Substitutions in a minibinder against a cupin domain protein

The target is a cupin domain-containing protein from Pseudomonadota.

Target sequence: MAGTVNWQTSGVKVVRAHSIQSAMLGPTGMGRATAFDFAGTGGRETWIGAVTLQPGWKTGAHHHGRHEVAVYVVKGRGQIRWGERLEFASEVNPGDFAYFAPYVPHQELNLSNDATLDFVVVRSDNERIAIDLDVVPAEQSGKS

Starting binder sequence: SLKRIQISELFNFIKEQYGQTDKKKVEEKVSKVRKFLADAYIADRLLDLEIKKGIAYLTAQKKNKIYYFKVDTKKEELKLLRVR

The two are predicted to dock like this:
């Protein structure tokens, strides 16, 4: 159709759950799969993906630079810690949403011993930045 | 195909960012990594930059391919891990 967009074959892309759930195992017990990004779907600004933490697993302390990050908890029981020394904490459960401000130091933990923690991650940018912080060793070193 | 001088600049940028919490410094250096990739004709787009102690993982796209690199700043090595 000349001069118009063909919406039958464009405008909407559905990424199937089984393709997400064929998650890559991360080297440290965290799996991460992209649902939408520029490379795969042509999305220009929004990134969305899925993250799975194995039982008892926790991330390192980190921040994402200028990106806003949001999560939605699909399954499991988790904890988010945040602050310059990870001194603040909130538990998260299925159906909960969490917002992470730019630069906020944080860590995610799976509180379950036998179930995965599954959440959806949305980033305000298609470019992921993650910068590890040496926070946990600094707090632990204060005990010697 | 990469020149030694350009690679050394990448190592320096990566070293400076571990543990960095200053907004201006982070944004300035991440911008320089993007410029390095473009200027060195490595990639059209940065997809992921993860900075650890002494090591960075860098995912970049050039045309239809996604390249996964490991940067080891102590060994001064940029290693291609995977193409997809």
């Amino acid at each position: 159709m000349a001069g118009t967009v063909n919406w039958q074959t464009s405008g909407v892309k559905v990424v199937r759950a089984h393709s997400i759930q064929s998650a890559m195992l991360g080297p440290t017990g965290m799996g991460r799969a992209t649902a939408f990004d520029f490379a795969g779907t042509g999305g220009r600004e929004t990134w969305i993906g899925a993250v799975t933490l194995q039982p008892g697993w926790k991330t390192g302390a980190h921040h994402h630079g200028r990106h806003e990050v949001a999560v939605y908890v699909v399954k499991g029981r988790g904890q988010i810690r945040w602050g310059e020394r990870l001194e603040f904490a909130s538990e998260v459960n299925p159906g909960d949403f969490a917002y992470f401000a730019p630069y906020v130091p944080h860590q995610e933990l799976n509180l379950s011993n036998d179930a995965t923690l599954d959440f959806v991650v949305v980033r305000s940018d298609n470019e992921r930045i993650a910068i590890d912080l040496d926070v946990v060793p600094a707090e632990q070193s204060g005990k010697s | 195909s990469l020149k030694r001088i350009q690679i050394s600049e990448l190592f320096n940028f990566i070293k400076e960012q571990y543990g960095q919490t200053d907004k201006k410094k982070v944004e300035e250096k991440v911008s320089k990594v993007r410029k390095f990739l473009a200027d060195a004709y490595i990639a059209d787009r940065l997809l992921d930059l993860e900075i650890k102690k002494g090591i960075a993982y860098l995912t970049a796209q050039k045309k239809n391919k996604i390249y996964y690199f490991k940067v080891d700043t102590k060994k001064e090595e940029l290693k291609l891990l995977r193409v997809r």

Every structure and every effect on binding described here is computed, and none has been measured.

What happens when the starting binder takes Y18E in a loop and L49P in its first strand? The variant ranks far lower, with no reliably placed complex, so the start remains the parent sequence. There, Y18 rests against target D132 and D134, while L49 touches target I129 and forms backbone hydrogen bonds with target R128 and A130. Proline lacks the amide hydrogen needed for such strand pairing, a likely cause, though putting glutamate beside the target's aspartates may also contribute.

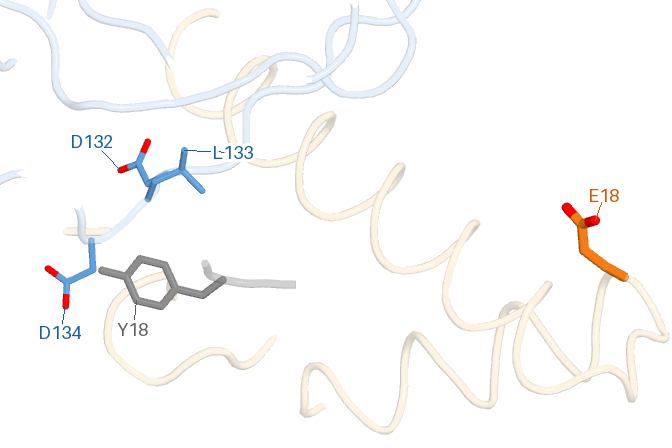
Y18E laid onto the parent's pose near target D132, L133 and D134, with the old side chain gray, the new one orange and target residues blue. These views use one predicted model apiece and draw its polar contacts as dashes; the discussion ignores those that don't recur across predictions.

How does the binder fare with K23P in its second helix and I42G in a loop? Predicted affinity rises sharply, and both substitutions enter the parent sequence. P23 still lies against target Y103 but loses the backbone hydrogen bond that K23 makes to it. Position 42 has no lasting contact with the target in either form. These contacts do not explain the gain, and neither substitution can be credited alone.

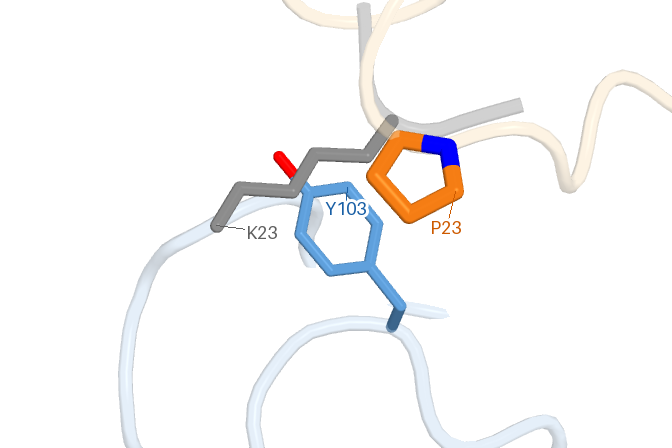
K23P beside target Y103.

What comes of Q17L in the first helix together with G19N in the following loop? This step is predicted to strengthen binding, and both substitutions are carried forward. Position 17 only grazes target I131 before and after. N19 keeps glycine's backbone pairing with target D132, and it also lies against target D134 and hydrogen bonds to that residue's backbone. Elsewhere, binder R45 is no longer close to the like charge of target R44. Either difference could be favorable.

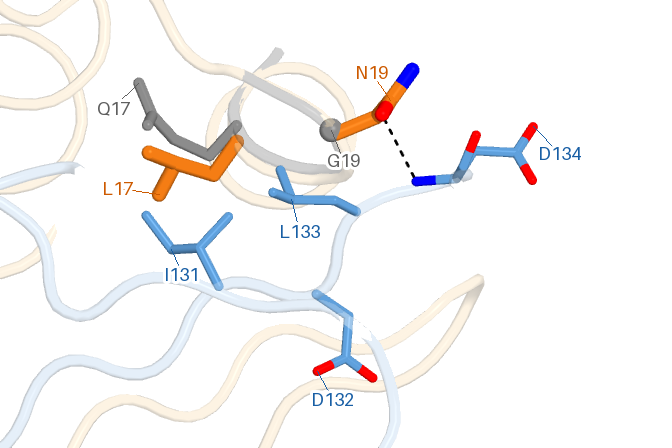
G19N and Q17L with target I131, D132, L133 and D134.

How does the first strand respond to D48W and I51L? The pair is expected to hurt and is set aside. W48 still leans on target R128 but cannot form aspartate's salt bridge. L51, like isoleucine, touches target I131 and pairs with the backbone of target A130 and D132. The lost charge pair is the most visible explanation, although leucine may also suit a strand less well than a beta-branched residue.

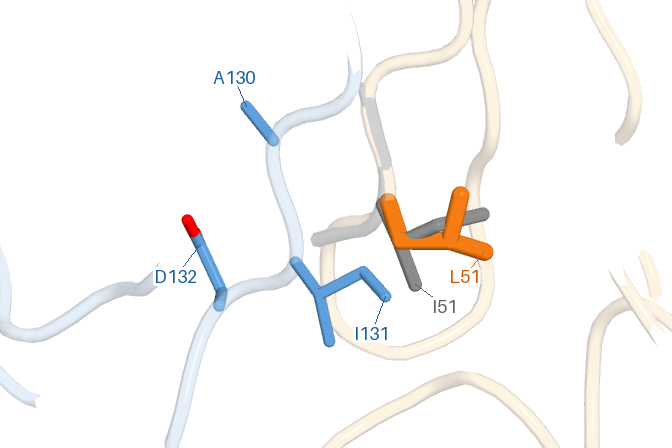
I51L alongside target A130, I131 and D132.

What is the effect of E27Q in the second helix with L47F in the first strand? Predicted affinity falls, and the parent sequence stays. Q27 retains the hydrogen bond to target Y103 but gives up glutamate's packing against target R66 and Y103. F47 keeps its backbone pairing with target R128 and reaches target F38 and A39. The added contacts bring no net benefit, perhaps because the negative charge beside target R66 is gone.

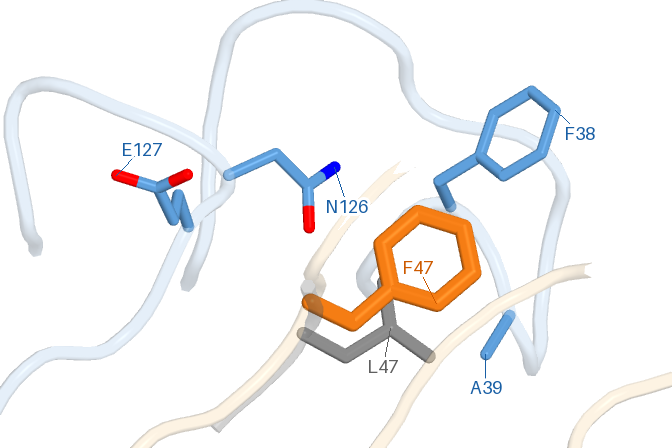
L47F with target F38, A39, N126 and E127.

Where do N19G in the loop and I51V in the first strand leave the binder? It ranks about level with the parent sequence, which is retained. G19 loses the contacts with target D134 but still bonds to the backbone of target D132, and V51 preserves isoleucine's pairing and its contact with target I131. Binder E27 gains a hydrogen bond to the backbone of target R66, while binder V26 parts from target I131. The asparagine's extra contacts appear dispensable here.

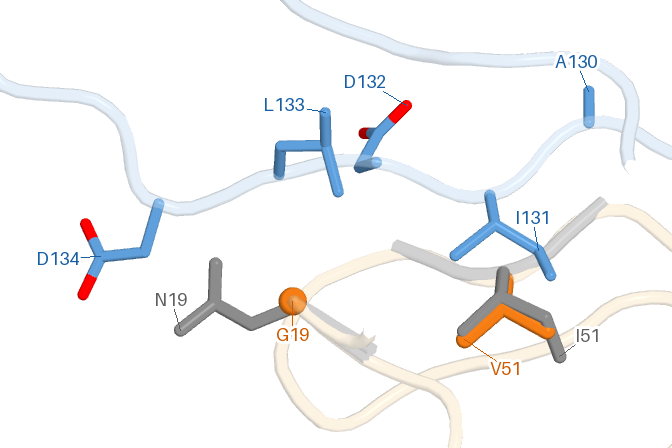
I51V and N19G along target residues A130 to D134.

What if the second helix carries both P23L and E27L? This is predicted to destabilize the complex greatly, and neither is kept. L23 sits against target Y103 as proline does. L27, however, loses the hydrogen bond to target Y103 and makes only glancing contact with it and with target R66. A hydrocarbon side chain is probably a poor match for this polar patch, though the larger residue at 23 may share the blame.

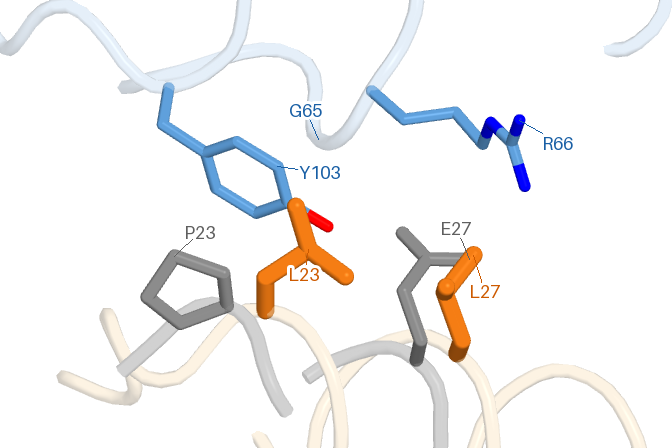
E27L and P23L near target G65, R66 and Y103.

How do N19W in the loop and K52L in the first strand compare with the parent sequence? They are predicted to weaken binding and are dropped. W19 spreads over target D132, L133 and D134 without asparagine's hydrogen bonds, and L52 touches target D132 without lysine's salt bridge. Binder Y18 also loses its hold on target D132 and D134. New contacts, from binder E50 to target A130 and a backbone hydrogen bond between binder K53 and target D132, apparently fail to compensate.

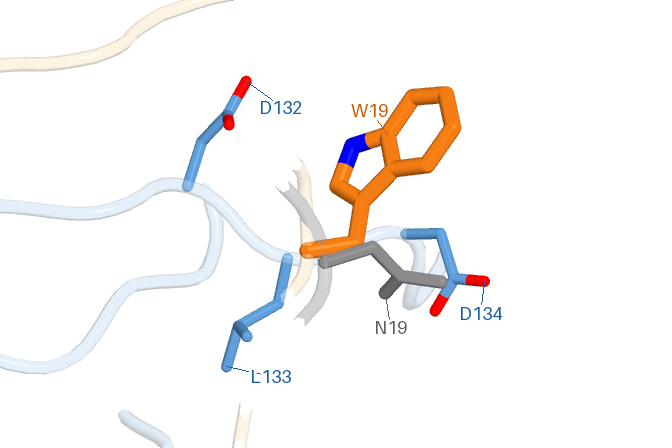
N19W beside target D132, L133 and D134.

What follows from Q20T in the loop and P23G in the second helix? Predicted affinity is essentially unchanged, as is the parent sequence. Position 20 hydrogen bonds to target H63 through its backbone, which threonine does as well as glutamine. G23 scarcely reaches target Y103, suggesting that proline's packing on that ring is not essential.

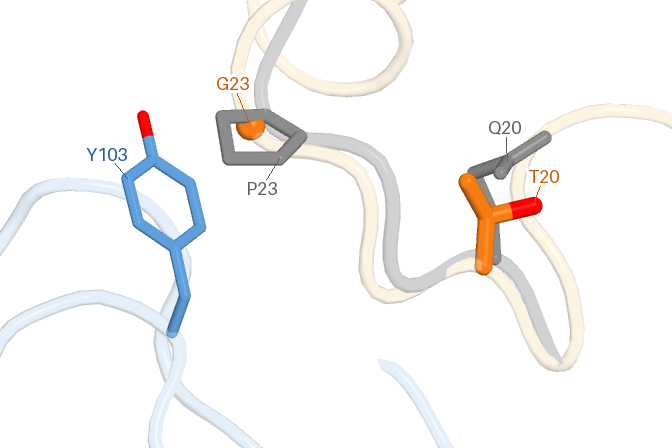
Q20T and P23G with target Y103.

What does L17F in the first helix do when paired with R34D in the second? The variant ranks much lower and is discarded. Its bound position is too uncertain for new contacts to be read. In the parent sequence, L17 just brushes target I131, and R34 forms a salt bridge with target E127 while lying near target R66. Aspartate would remove the repulsion from that arginine but face the glutamate with a like charge, plausibly the greater cost.

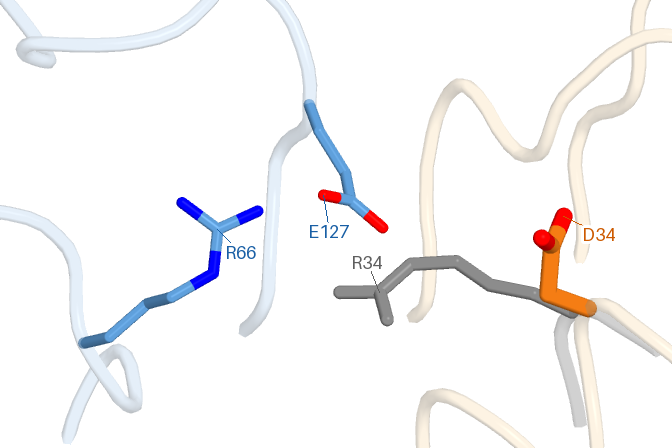
R34D near target R66 and E127.

And if the same positions take L17I and R34N? Predicted affinity falls steeply, again without a dependable model of the complex, and the parent sequence stands. Asparagine is neutral, so charge reversal cannot account for both results. Losing arginine's long, positive reach to target E127 fits both, but each step also alters position 17 near target I131, so the cause is not isolated.

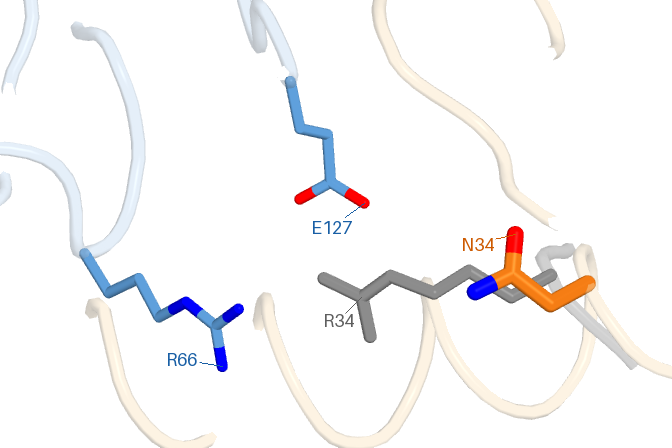
R34N laid onto the parent's pose, with target R66 and E127.

How do the aromatic substitutions D48Y and I51W play out in the first strand? They are expected to hurt badly and are not adopted. Y48 touches and hydrogen bonds to target R128, but the salt bridge is gone. W51 leaves target I131 for target D132 and loses its backbone pairing with target A130 and D132. Binder K52 also loses its salt bridge, although binder E27 gains a bond to the backbone of target R66. Since leucine and valine preserve the pairing at 51, tryptophan is probably too bulky.

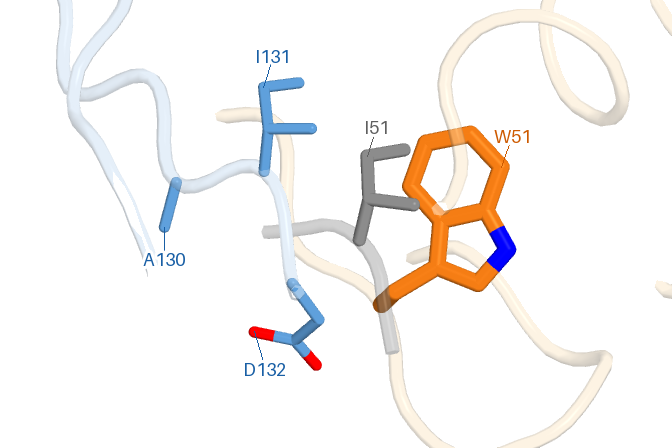
I51W alongside target A130, I131 and D132.

What about N19G combined with another loop substitution, D22N? The ranking hardly moves, and the parent sequence is kept. G19 again holds the backbone of target D132 while letting go of target D134, and position 22 makes no persistent contact either way. Binder V26 loses touch with target I131, and binder R45 comes near target R44. With glycine tolerated in both pairings, the earlier gain from Q17L and G19N cannot safely be assigned to asparagine.

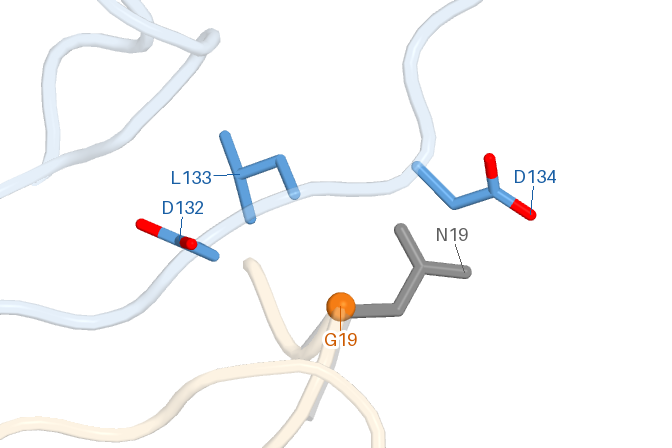
N19G beside target D132, L133 and D134.

What results from E27W in the second helix and E50L in the first strand? The step is predicted to weaken binding severely, so neither substitution stays. W27 lies against target R66 but loses both the packing and the hydrogen bond with target Y103. L50 touches target R128 in place of forming a salt bridge, and binder L49 comes away from target I129. Removing acids that face the target's arginines likely costs more than hydrophobic contact returns.

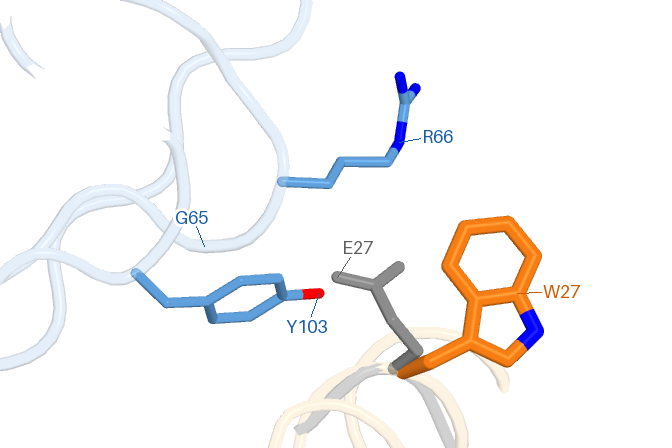
E27W near target G65, R66 and Y103.

How does N19W in the loop behave alongside P23I in the second helix? This variant ranks far below the parent sequence and is rejected. W19 keeps the backbone pairing with target D132 this time and covers target L133 and D134, losing the hydrogen bond to the latter. I23 still meets target Y103. Such modest changes do not account for so large a drop, though larger side chains at either position accompany poor results in other steps too.

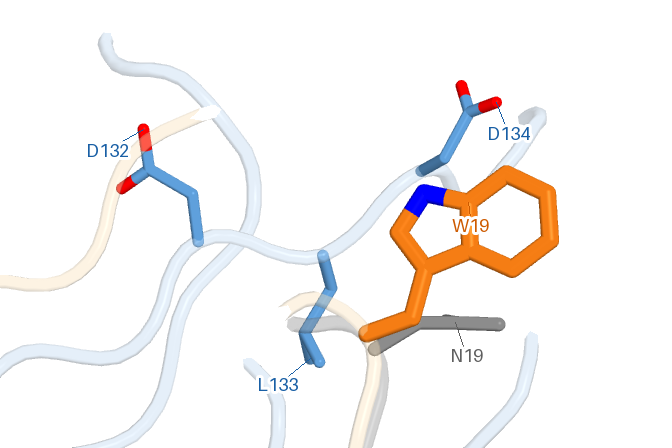
N19W with target D132, L133 and D134.

What happens with Y18R in the loop and L49D in the first strand? They are predicted to destabilize the complex heavily, no trustworthy pose emerges, and the parent sequence holds. Arginine might seem suited to target D132 and D134, but it replaces the ring that rests on them. Aspartate can in principle keep the backbone bonds of L49, yet it favors strands poorly and would put a charge against hydrophobic target I129. As before, the effects of positions 18 and 49 cannot be separated.

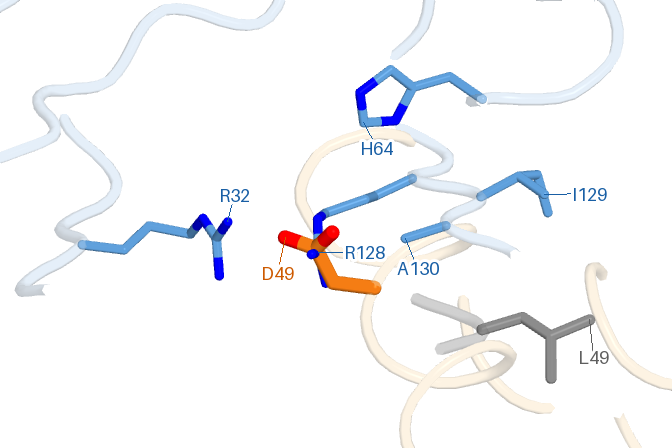
L49D laid onto the parent's pose among target R32, H64, R128, I129 and A130.

Where does a binder with Q20M in the loop and R34Y in the second helix land? It ranks lower and is not carried forward. M20 retains the backbone hydrogen bond to target H63. Y34 trades the salt bridge with target E127 for a hydrogen bond, and binder V26, L46 and L49 lose their packing on target I131, E127 and I129, respectively. This suggests that arginine's charge pair helps seat the wider interface, with tyrosine only a partial replacement.

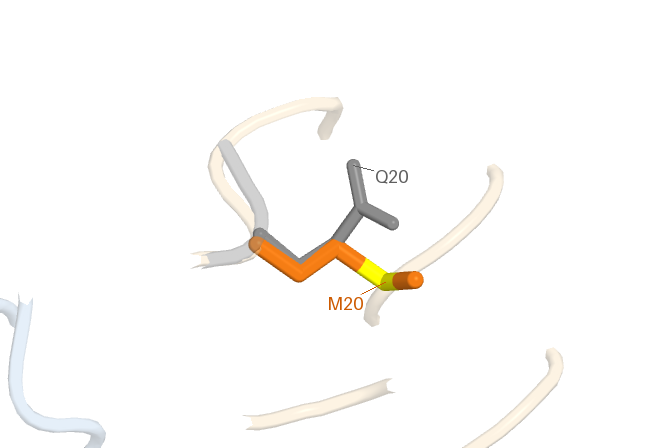
Q20M, with no target residue near enough to be drawn.

How does the first strand take D48P and K52Q? Predicted affinity falls a long way, the binder cannot be placed with confidence, and both are dropped. In the parent sequence, D48 and K52 form salt bridges with target R128 and D132, and neither replacement has the charge to do so. Proline may also distort the strand between binder L47 and L49, which both pair with the target's backbone.

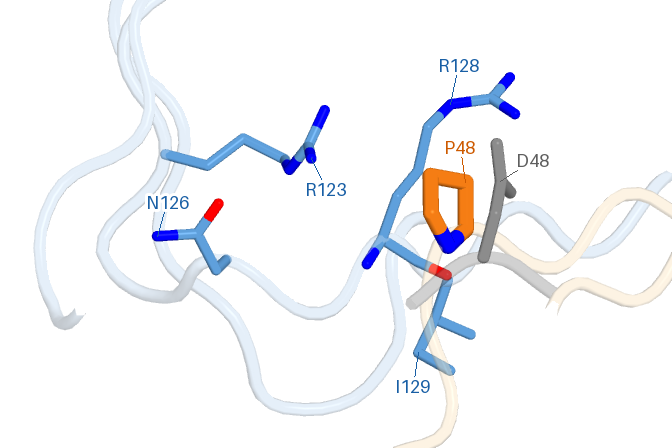
D48P laid onto the parent's pose near target R123, N126, R128 and I129.

What is the outcome of K35E in the second helix with I51V in the first strand? The step is expected to make little difference, and the parent sequence is unchanged. Position 35 does not steadily engage the target with either charge. V51 again maintains the pairing with target A130 and D132 and the contact with target I131, while binder E27 picks up a hydrogen bond to the backbone of target R66. Valine appears to be an adequate stand-in for isoleucine.

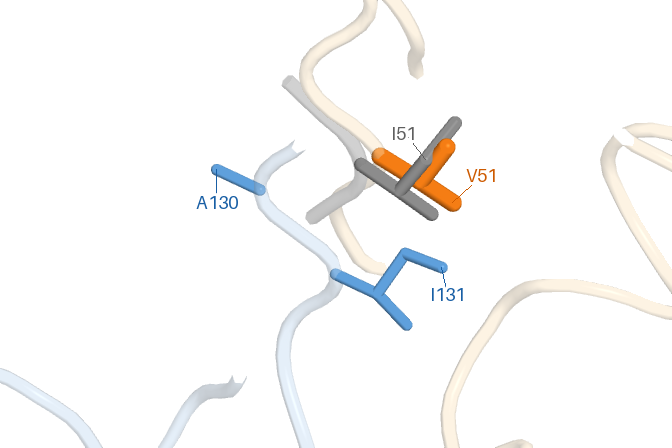
I51V beside target A130 and I131.

Which design ranks highest overall? It is the one carrying Q17L, G19N, K23P and I42G, which ranks far above the start and has a confidently predicted interface.

Final binder sequence: SLKRIQISELFNFIKELYNQTDPKKVEEKVSKVRKFLADAYGADRLLDLEIKKGIAYLTAQKKNKIYYFKVDTKKEELKLLRVR

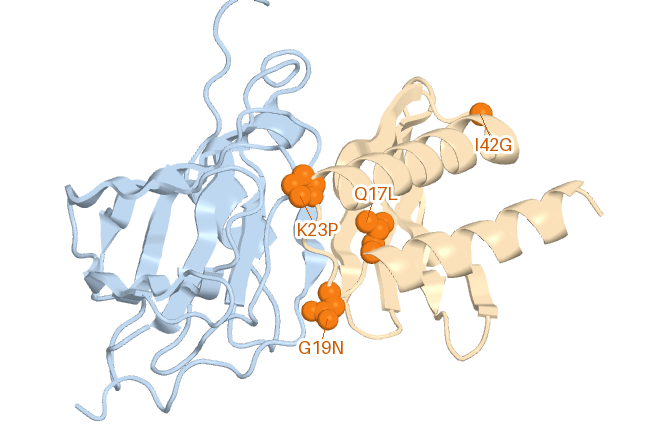
The whole final complex, with the target pale blue, the binder pale orange and the side chains that differ from the start as orange spheres.

What, then, does this target want from a binder? The predictions favor a strand whose positions 47, 49 and 51 pair with the backbone of target R128, A130 and D132. Leucine at 49 and isoleucine or valine at 51 suit the hydrophobic target I129 and I131. Around them, the favored designs match charge with charge: binder D48 and E50 against target R128, binder K52 against target D132, and binder R34 against target E127. They also keep glutamate at 27 by target R66 and Y103, and tyrosine at 18 over target D132 and D134.

The predictions favor compact residues at 19 (asparagine or glycine) and 23 (proline or glycine), and they tolerate Q20T, D22N and K35E. They disfavor proline in the pairing strand, a charge at 49, tryptophan at 19 or 51, and the exchange of charged interface residues for hydrophobic or aromatic ones. Because the substitutions come in pairs, each preference at a single position remains an inference.